The target is a winged helix-turn-helix transcriptional regulator from an unclassified Mesorhizobium, possibly just one domain of the protein.

Target sequence: MLTLTLRRLERDGLVKRTAYPTIPLKVEYELTEMGHSLIQPLEALSSWGQQNRSAIEASRRDYDRDVAAGS

Starting nanobody, numbered sequentially along the chain: QVQLQESGGGLVQAGSSLRLACAATGSIFLILRMGWYRQAPGKQRGMVAIIYYDGSTNYADSVKGRFTISRDNAKNTVYLQMNSLKPEDTATYYCHAVALTITGEELIKDDYWGQGTQVTVSS

Modelled complex:
Amino acid sequence: MLTLTLRRLERDGLVKRTAYPTIPLKVEYELTEMGHSLIQPLEALSSWGQQNRSAIEASRRDYDRDVAAGS
Amino acid sequence: QVQLQESGGGLVQAGSSLRLACAATGSIFLILRMGWYRQAPGKQRGMVAIIYYDGSTNYADSVKGRFTISRDNAKNTVYLQMNSLKPEDTATYYCHAVALTITGEELIKDDYWGQGTQVTVSS
Repeated sequence: MLTLTLRRLERDGLVKRTAYPTIPLKVEYELTEMGHSLIQPLEALSSWGQQNRSAIEASRRDYDRDVAAGS
Repeated sequence: QVQLQESGGGLVQAGSSLRLACAATGSIFLILRMGWYRQAPGKQRGMVAIIYYDGSTNYADSVKGRFTISRDNAKNTVYLQMNSLKPEDTATYYCHAVALTITGEELIKDDYWGQGTQVTVSS
């Protein structure tokens, strides 16, 4: 799972935000032209994550055990 | 939240064809890719076919020339046309998607899986 902040993406020109003055307030997001260039990098990152899932999970278990040991 | 609904599985004779469909629904901003994986008893789940956002595809060697993946981006639906089926294709077929969803002020990239549909090919 990867989480990105929409406000930062908007500030960077990667998404466009449109707010409609309705009740409740309706907000829509869409990728800008530059934002569409992120699709291939995001797909590649997902593939990399799947290929390395076992190693990442092993590293997480080692990290969590060491943190739990406190020393 | 994304739900994947598979359809089209069944029991068929060797040499027959089947067409699987998987529809994605939920709070979808964008689907980055969709695909099909399969798992036979005693084996690990393996890739069968992937279709990317731009329409390019990738197939497992064992299905090249027999299976065709296609996608309708407007309907968030992926199809797998399976021709010249063999007993070795017998497996549970799982739909998979990598998608962007919106929750509050966050854009979330995650993986989603269907419940699977059984394909059984008898000789």

Every structure and effect described here comes from computational prediction, not measurement.

## Trial 1: Two aliphatic residues in CDR3

L100V with I102L is predicted to diminish binding sharply. In the starting design, our first reference, binder L100 rests against target L42, and binder I102 against target L6 and Y29. The variant cannot be placed reliably on the target. Both mutations stay hydrophobic, so exact length and branching may matter here.

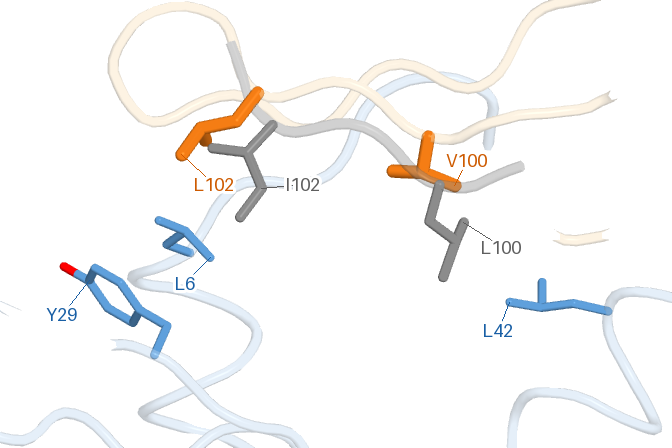
I102L and L100V near target L6, Y29 and L42, with old side chains in gray, new ones in orange and target residues in blue. Only one of the repeated predictions is pictured each time, with dashes for its possible hydrogen bonds; some don't hold up in repeat predictions, and the text doesn't count them.

## Trial 2: All three loops

Together, L30V, Y52R and I108P leave predicted affinity about the same. In CDR1, V30 keeps the contact with target I39. In CDR2, Y52 only grazes target E43, whereas R52 forms a salt bridge with it, as does binder R33. However, P108 gives up target M1, and binder F29 loses target Y29 and E30. Gains and losses may cancel, and the reference stands.

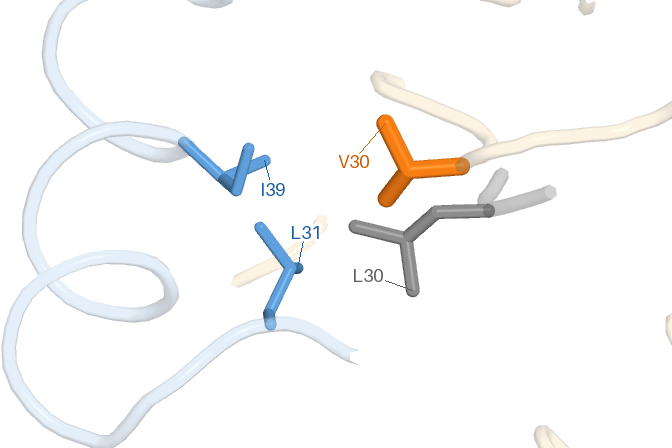
L30V beside target L31 and I39.

## Trial 3: Positions 32, 106 and 111

The combination of L32K, E106Y and D111N is computed to be highly unfavorable. In the reference, binder L32 lies against target I39 and L42, binder E106 touches target T3, and binder D111 brushes target Q50. No dependable complex emerges. A charge beside two hydrophobic residues is a plausible culprit, though it is not tested alone.

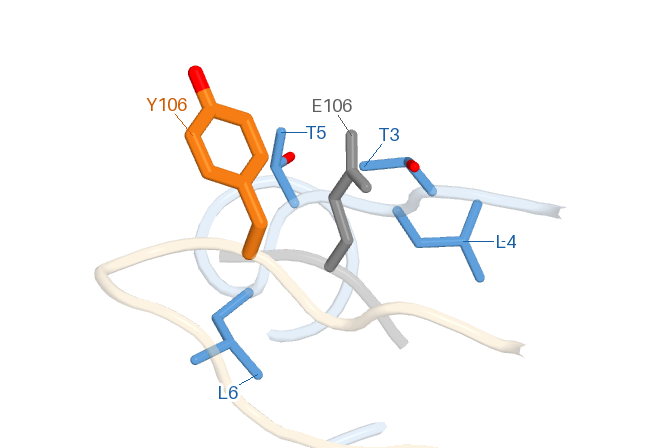
E106Y alongside target T3, L4, T5 and L6.

## Trial 4: Two leucines and a tyrosine

L32H, Y52R and L107K are expected to reduce affinity greatly, and the binding mode becomes uncertain. In the reference, binder L107 pairs its backbone with target L4 and nestles among target L4, L6 and L9. Lysine suits that oily patch poorly, and H32 puts a polar ring at another. Since trial 2 tolerates R52, the leucine replacements are the likelier cause.

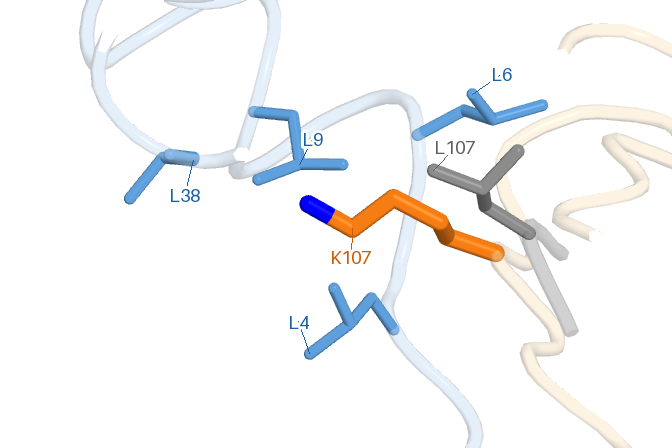
L107K, laid onto the reference pose, with target L4, L6, L9 and L38.

## Trial 5: The later part of CDR3

A steep drop in binding is predicted for L107Y, K109S and D110M. Besides altering L107, they replace binder D110, which touches target M1, and binder K109, which pairs backbones with target L2, contacts L2 and L42, and hydrogen-bonds to S46. The model finds no convincing pose. Tyrosine may be too bulky for the leucine patch, and serine too short to replace lysine.

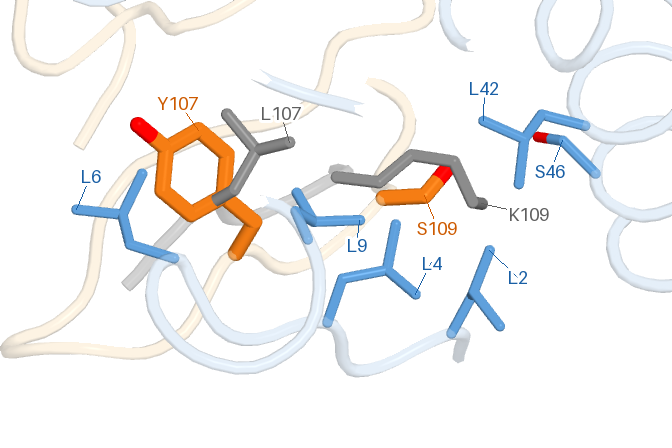
L107Y and K109S with target L2, L4, L6, L9, L42 and S46.

## Trial 6: The base of CDR3

V98T plus D111F is computed to be unfavorable. Binder V98 sits against target S46, but the similarly sized, more polar T98 hardly reaches it. F111 trades a faint contact with target Q50 for one with S46. Binder R33 gains a salt bridge to target E43, while binder Y53 loses its backbone hydrogen bond there. Looser packing around S46 may contribute to the decline.

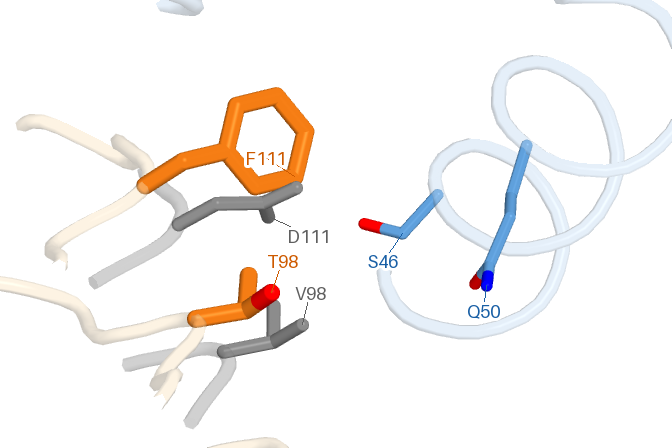
D111F and V98T near target S46 and Q50.

## Trial 7: Positions 100 and 102 again

L100I and I102F are expected to reduce affinity severely. As in trial 1, the residues facing target L42, L6 and Y29 remain hydrophobic, yet no trustworthy pose results. This strengthens the inference that shape matters, without revealing which position is the sensitive one.

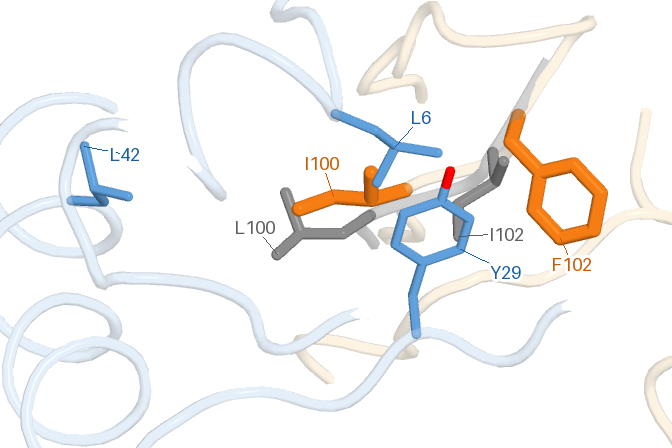
I102F and L100I with target L6, Y29 and L42.

## Trial 8: Two amides and an arginine

With L30N, Y52R and K109Q, predicted binding hardly changes. N30 leaves target I39, while R52 and binder R33 again form salt bridges with target E43. Q109 preserves the pairing with target L2 and hydrogen-bonds to the backbone of target L42 instead of S46. Position 109 apparently does not require a positive charge. The starting design remains the reference.

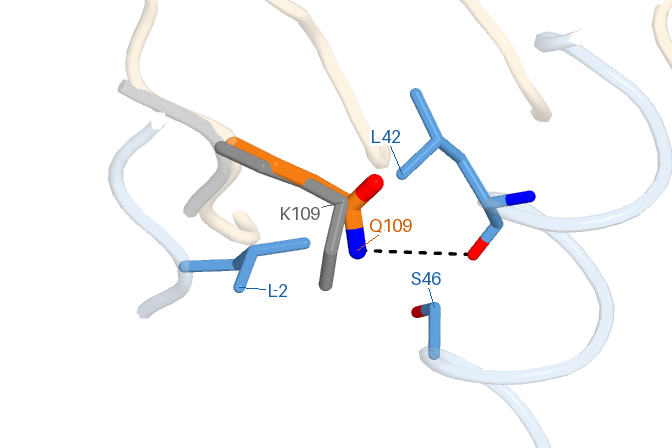
K109Q with target L2, L42 and S46.

## Trial 9: Positions 32 and 53

Pairing L32H with Y53P is predicted to diminish binding drastically, leaving no well-defined complex. In the reference, binder Y53 leans on target I39 and makes a backbone hydrogen bond to target E43. Proline lacks both the aromatic ring and a backbone NH. All three variants with a polar residue at 32 fare badly, although each carries other mutations.

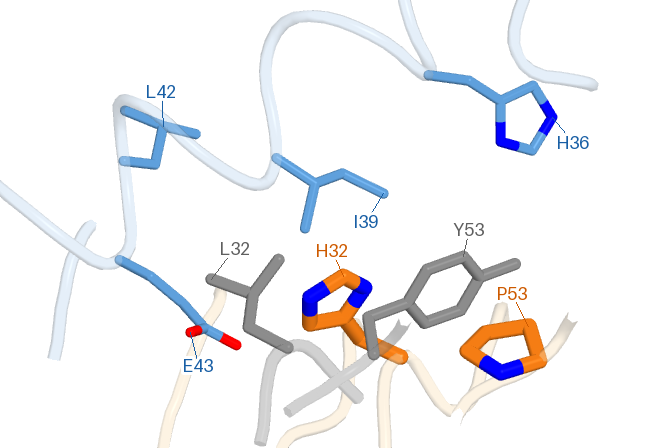
L32H and Y53P facing target H36, I39, L42 and E43.

## Trial 10: Two arginines

Y52R with T103R is expected to enhance affinity. R52 again turns a glancing contact with target E43 into packing and a salt bridge, and binder Y37 gains a hydrogen bond to target Q50. Position 103 has no persistent contact before or after. The salt bridge is the most visible explanation, perhaps offset by companion mutations earlier, but T103R could act indirectly. Both mutations enter the reference.

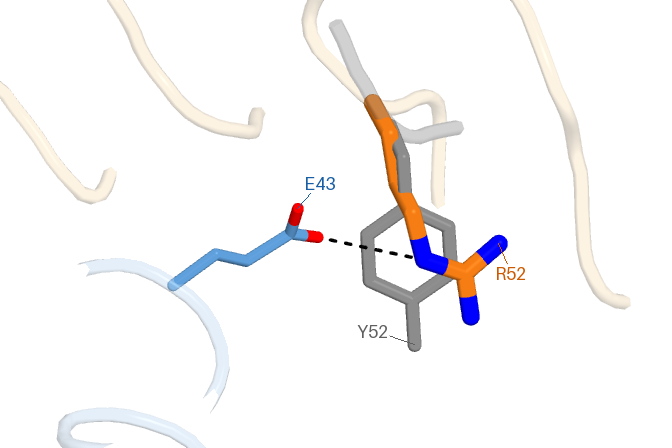
Y52R beside target E43.

## Trial 11: A shorter side chain and a charge reversal

L30V and K109E are predicted to boost binding. V30 still touches target I39. E109 keeps the pairing with target L2 and the hydrogen bond to S46, and adds a hydrogen bond to the L2 backbone, plausibly because a carboxylate can accept one where lysine cannot. Binder R33 gains contacts with target S46 and S47, although binder L32 leaves target I39 and L42, and the bond from binder Y37 disappears. This variant becomes the reference.

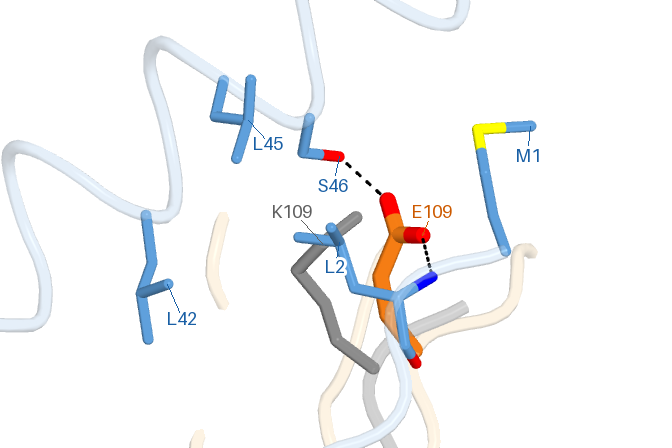
K109E among target M1, L2, L42, L45 and S46.

## Trial 12: Positions 108 and 109

I108P with the reversion E109K is computed to be unfavorable. P108 loses isoleucine's light contact with target L2 and T3. K109 retains only a contact with target S46, and the backbone pairing with L2 is gone. Lysine supports that pairing in the starting design, so the neighboring proline may be distorting the strand, though trial 2 tolerates it. Neither mutation is kept.

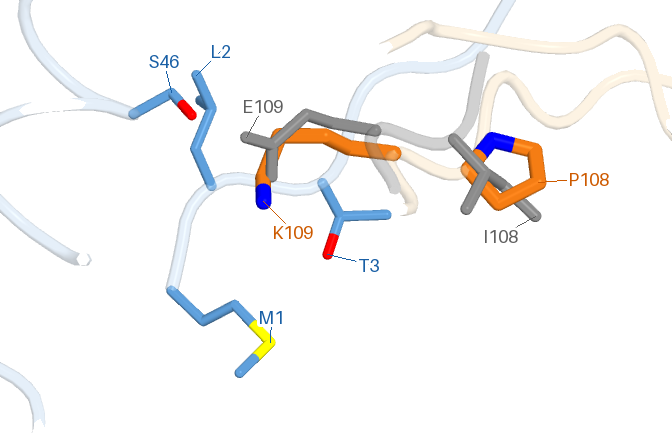
E109K and I108P with target M1, L2, T3 and S46.

## Trial 13: CDR2 and the middle of CDR3

The trio D54G, T101I and E106D is computed to be favorable. G54 gives up a hydrogen bond to target Q40, position 101 stays clear of the target, and D106 keeps the contact with target T3. Binder I108 now also settles against T3. These contacts do not readily explain the gain. All three mutations join the reference.

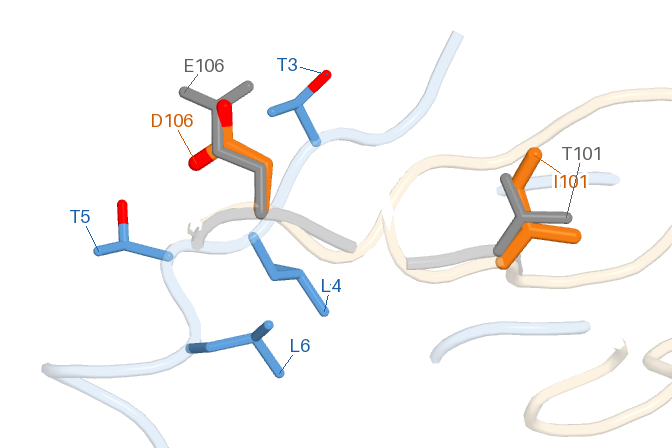
E106D and T101I near target T3, L4, T5 and L6.

## Trial 14: Two charged residues

R52Q and E105N are expected to reduce affinity substantially. N105 preserves the backbone pairing with target L6. Q52 still touches target E43 but cannot form a salt bridge, and binder R33 loses its own bridge to E43 along with its hold on target S46. The loss of charge pairing is the likeliest cause, though E105N may contribute.

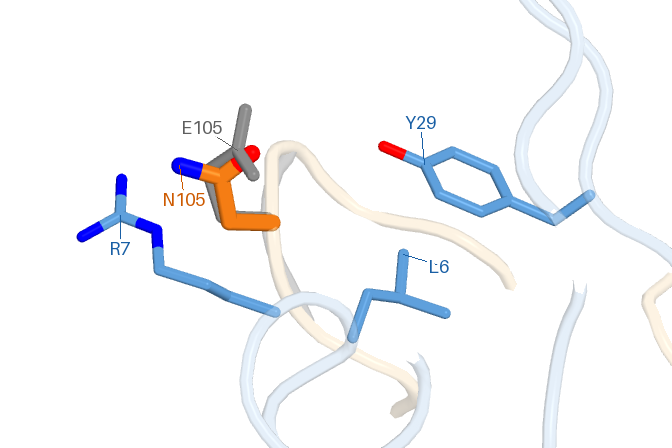
E105N with target L6, R7 and Y29.

## Trial 15: Three small side chains

V30A, G54S and I108V have little net effect on predicted affinity. A30 no longer reaches target I39, S54 meets target Q40, and V108 shifts from target T3 to M1. Binder Y53 loses a hydrogen bond to target H36, and binder L107 trades side-chain contact with target L4 for L9. These positions seem fairly forgiving, and the reference is unchanged.

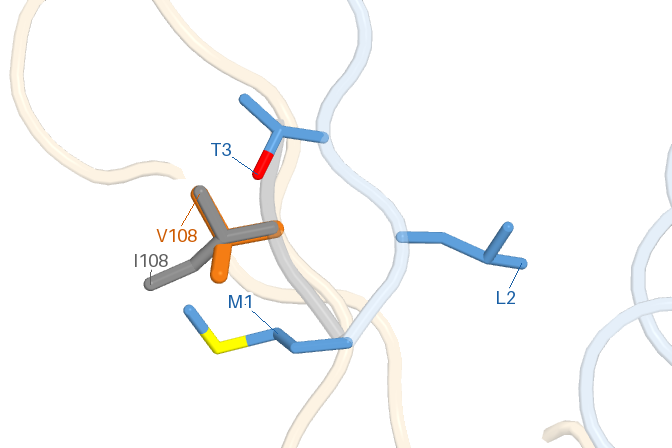
I108V beside target M1, L2 and T3.

## Trial 16: Positions 29, 105 and 108

F29L, E105R and I108L are predicted to diminish binding. Binder F29 spans target Y29, E30 and L31, while the smaller leucine misses Y29. R105 keeps the pairing with target L6, and L108 still touches target T3. The lost aromatic contact may matter, as may a positive charge near target R7. None of these mutations is kept.

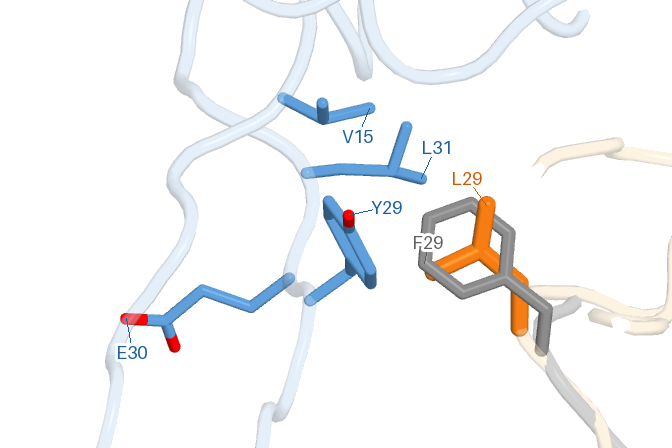
F29L with target V15, Y29, E30 and L31.

## What this target wants

The best design comes from trial 13 and carries L30V, Y52R, D54G, T101I, T103R, E106D and K109E. Its predicted binding is far better than at the start, with moderate confidence in the modelled interface.

Final sequence: QVQLQESGGGLVQAGSSLRLACAATGSIFVILRMGWYRQAPGKQRGMVAIIRYGGSTNYADSVKGRFTISRDNAKNTVYLQMNSLKPEDTATYYCHAVALIIRGEDLIEDDYWGQGTQVTVSS

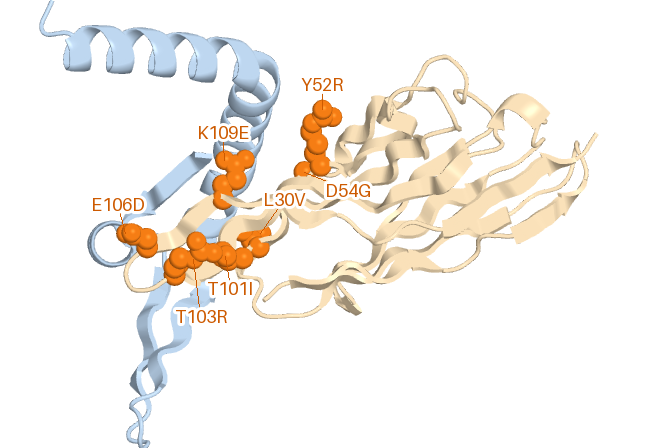
The final complex, with the target in pale blue, the binder in pale orange and mutated side chains as orange spheres.

The predictions favor a CDR3 that runs along the target's first strand, with the backbones of binder 105, 107 and 109 pairing with target L6, L4 and L2. The best designs keep L100, I102 and L107 opposite the target's hydrophobic residues, and use glutamate at 109 to hydrogen-bond with the target backbone and S46.

Along the target's helix, they favor arginines at binder 33 and 52 for target E43, with R33 also reaching S46, S47 and Q50. Aromatic binder residues complete the interface: F29 against target Y29, E30 and L31, and Y53 against target H36, I39 and Q40.

Binder positions 30 and 54 appear to leave room for variation. Because mutations always come in groups, the cautions are inferences: avoid polar residues at 32, lysine or tyrosine at 107, reshaping 100 and 102 together, proline at 53 or 108, and giving up the positive charge at 52.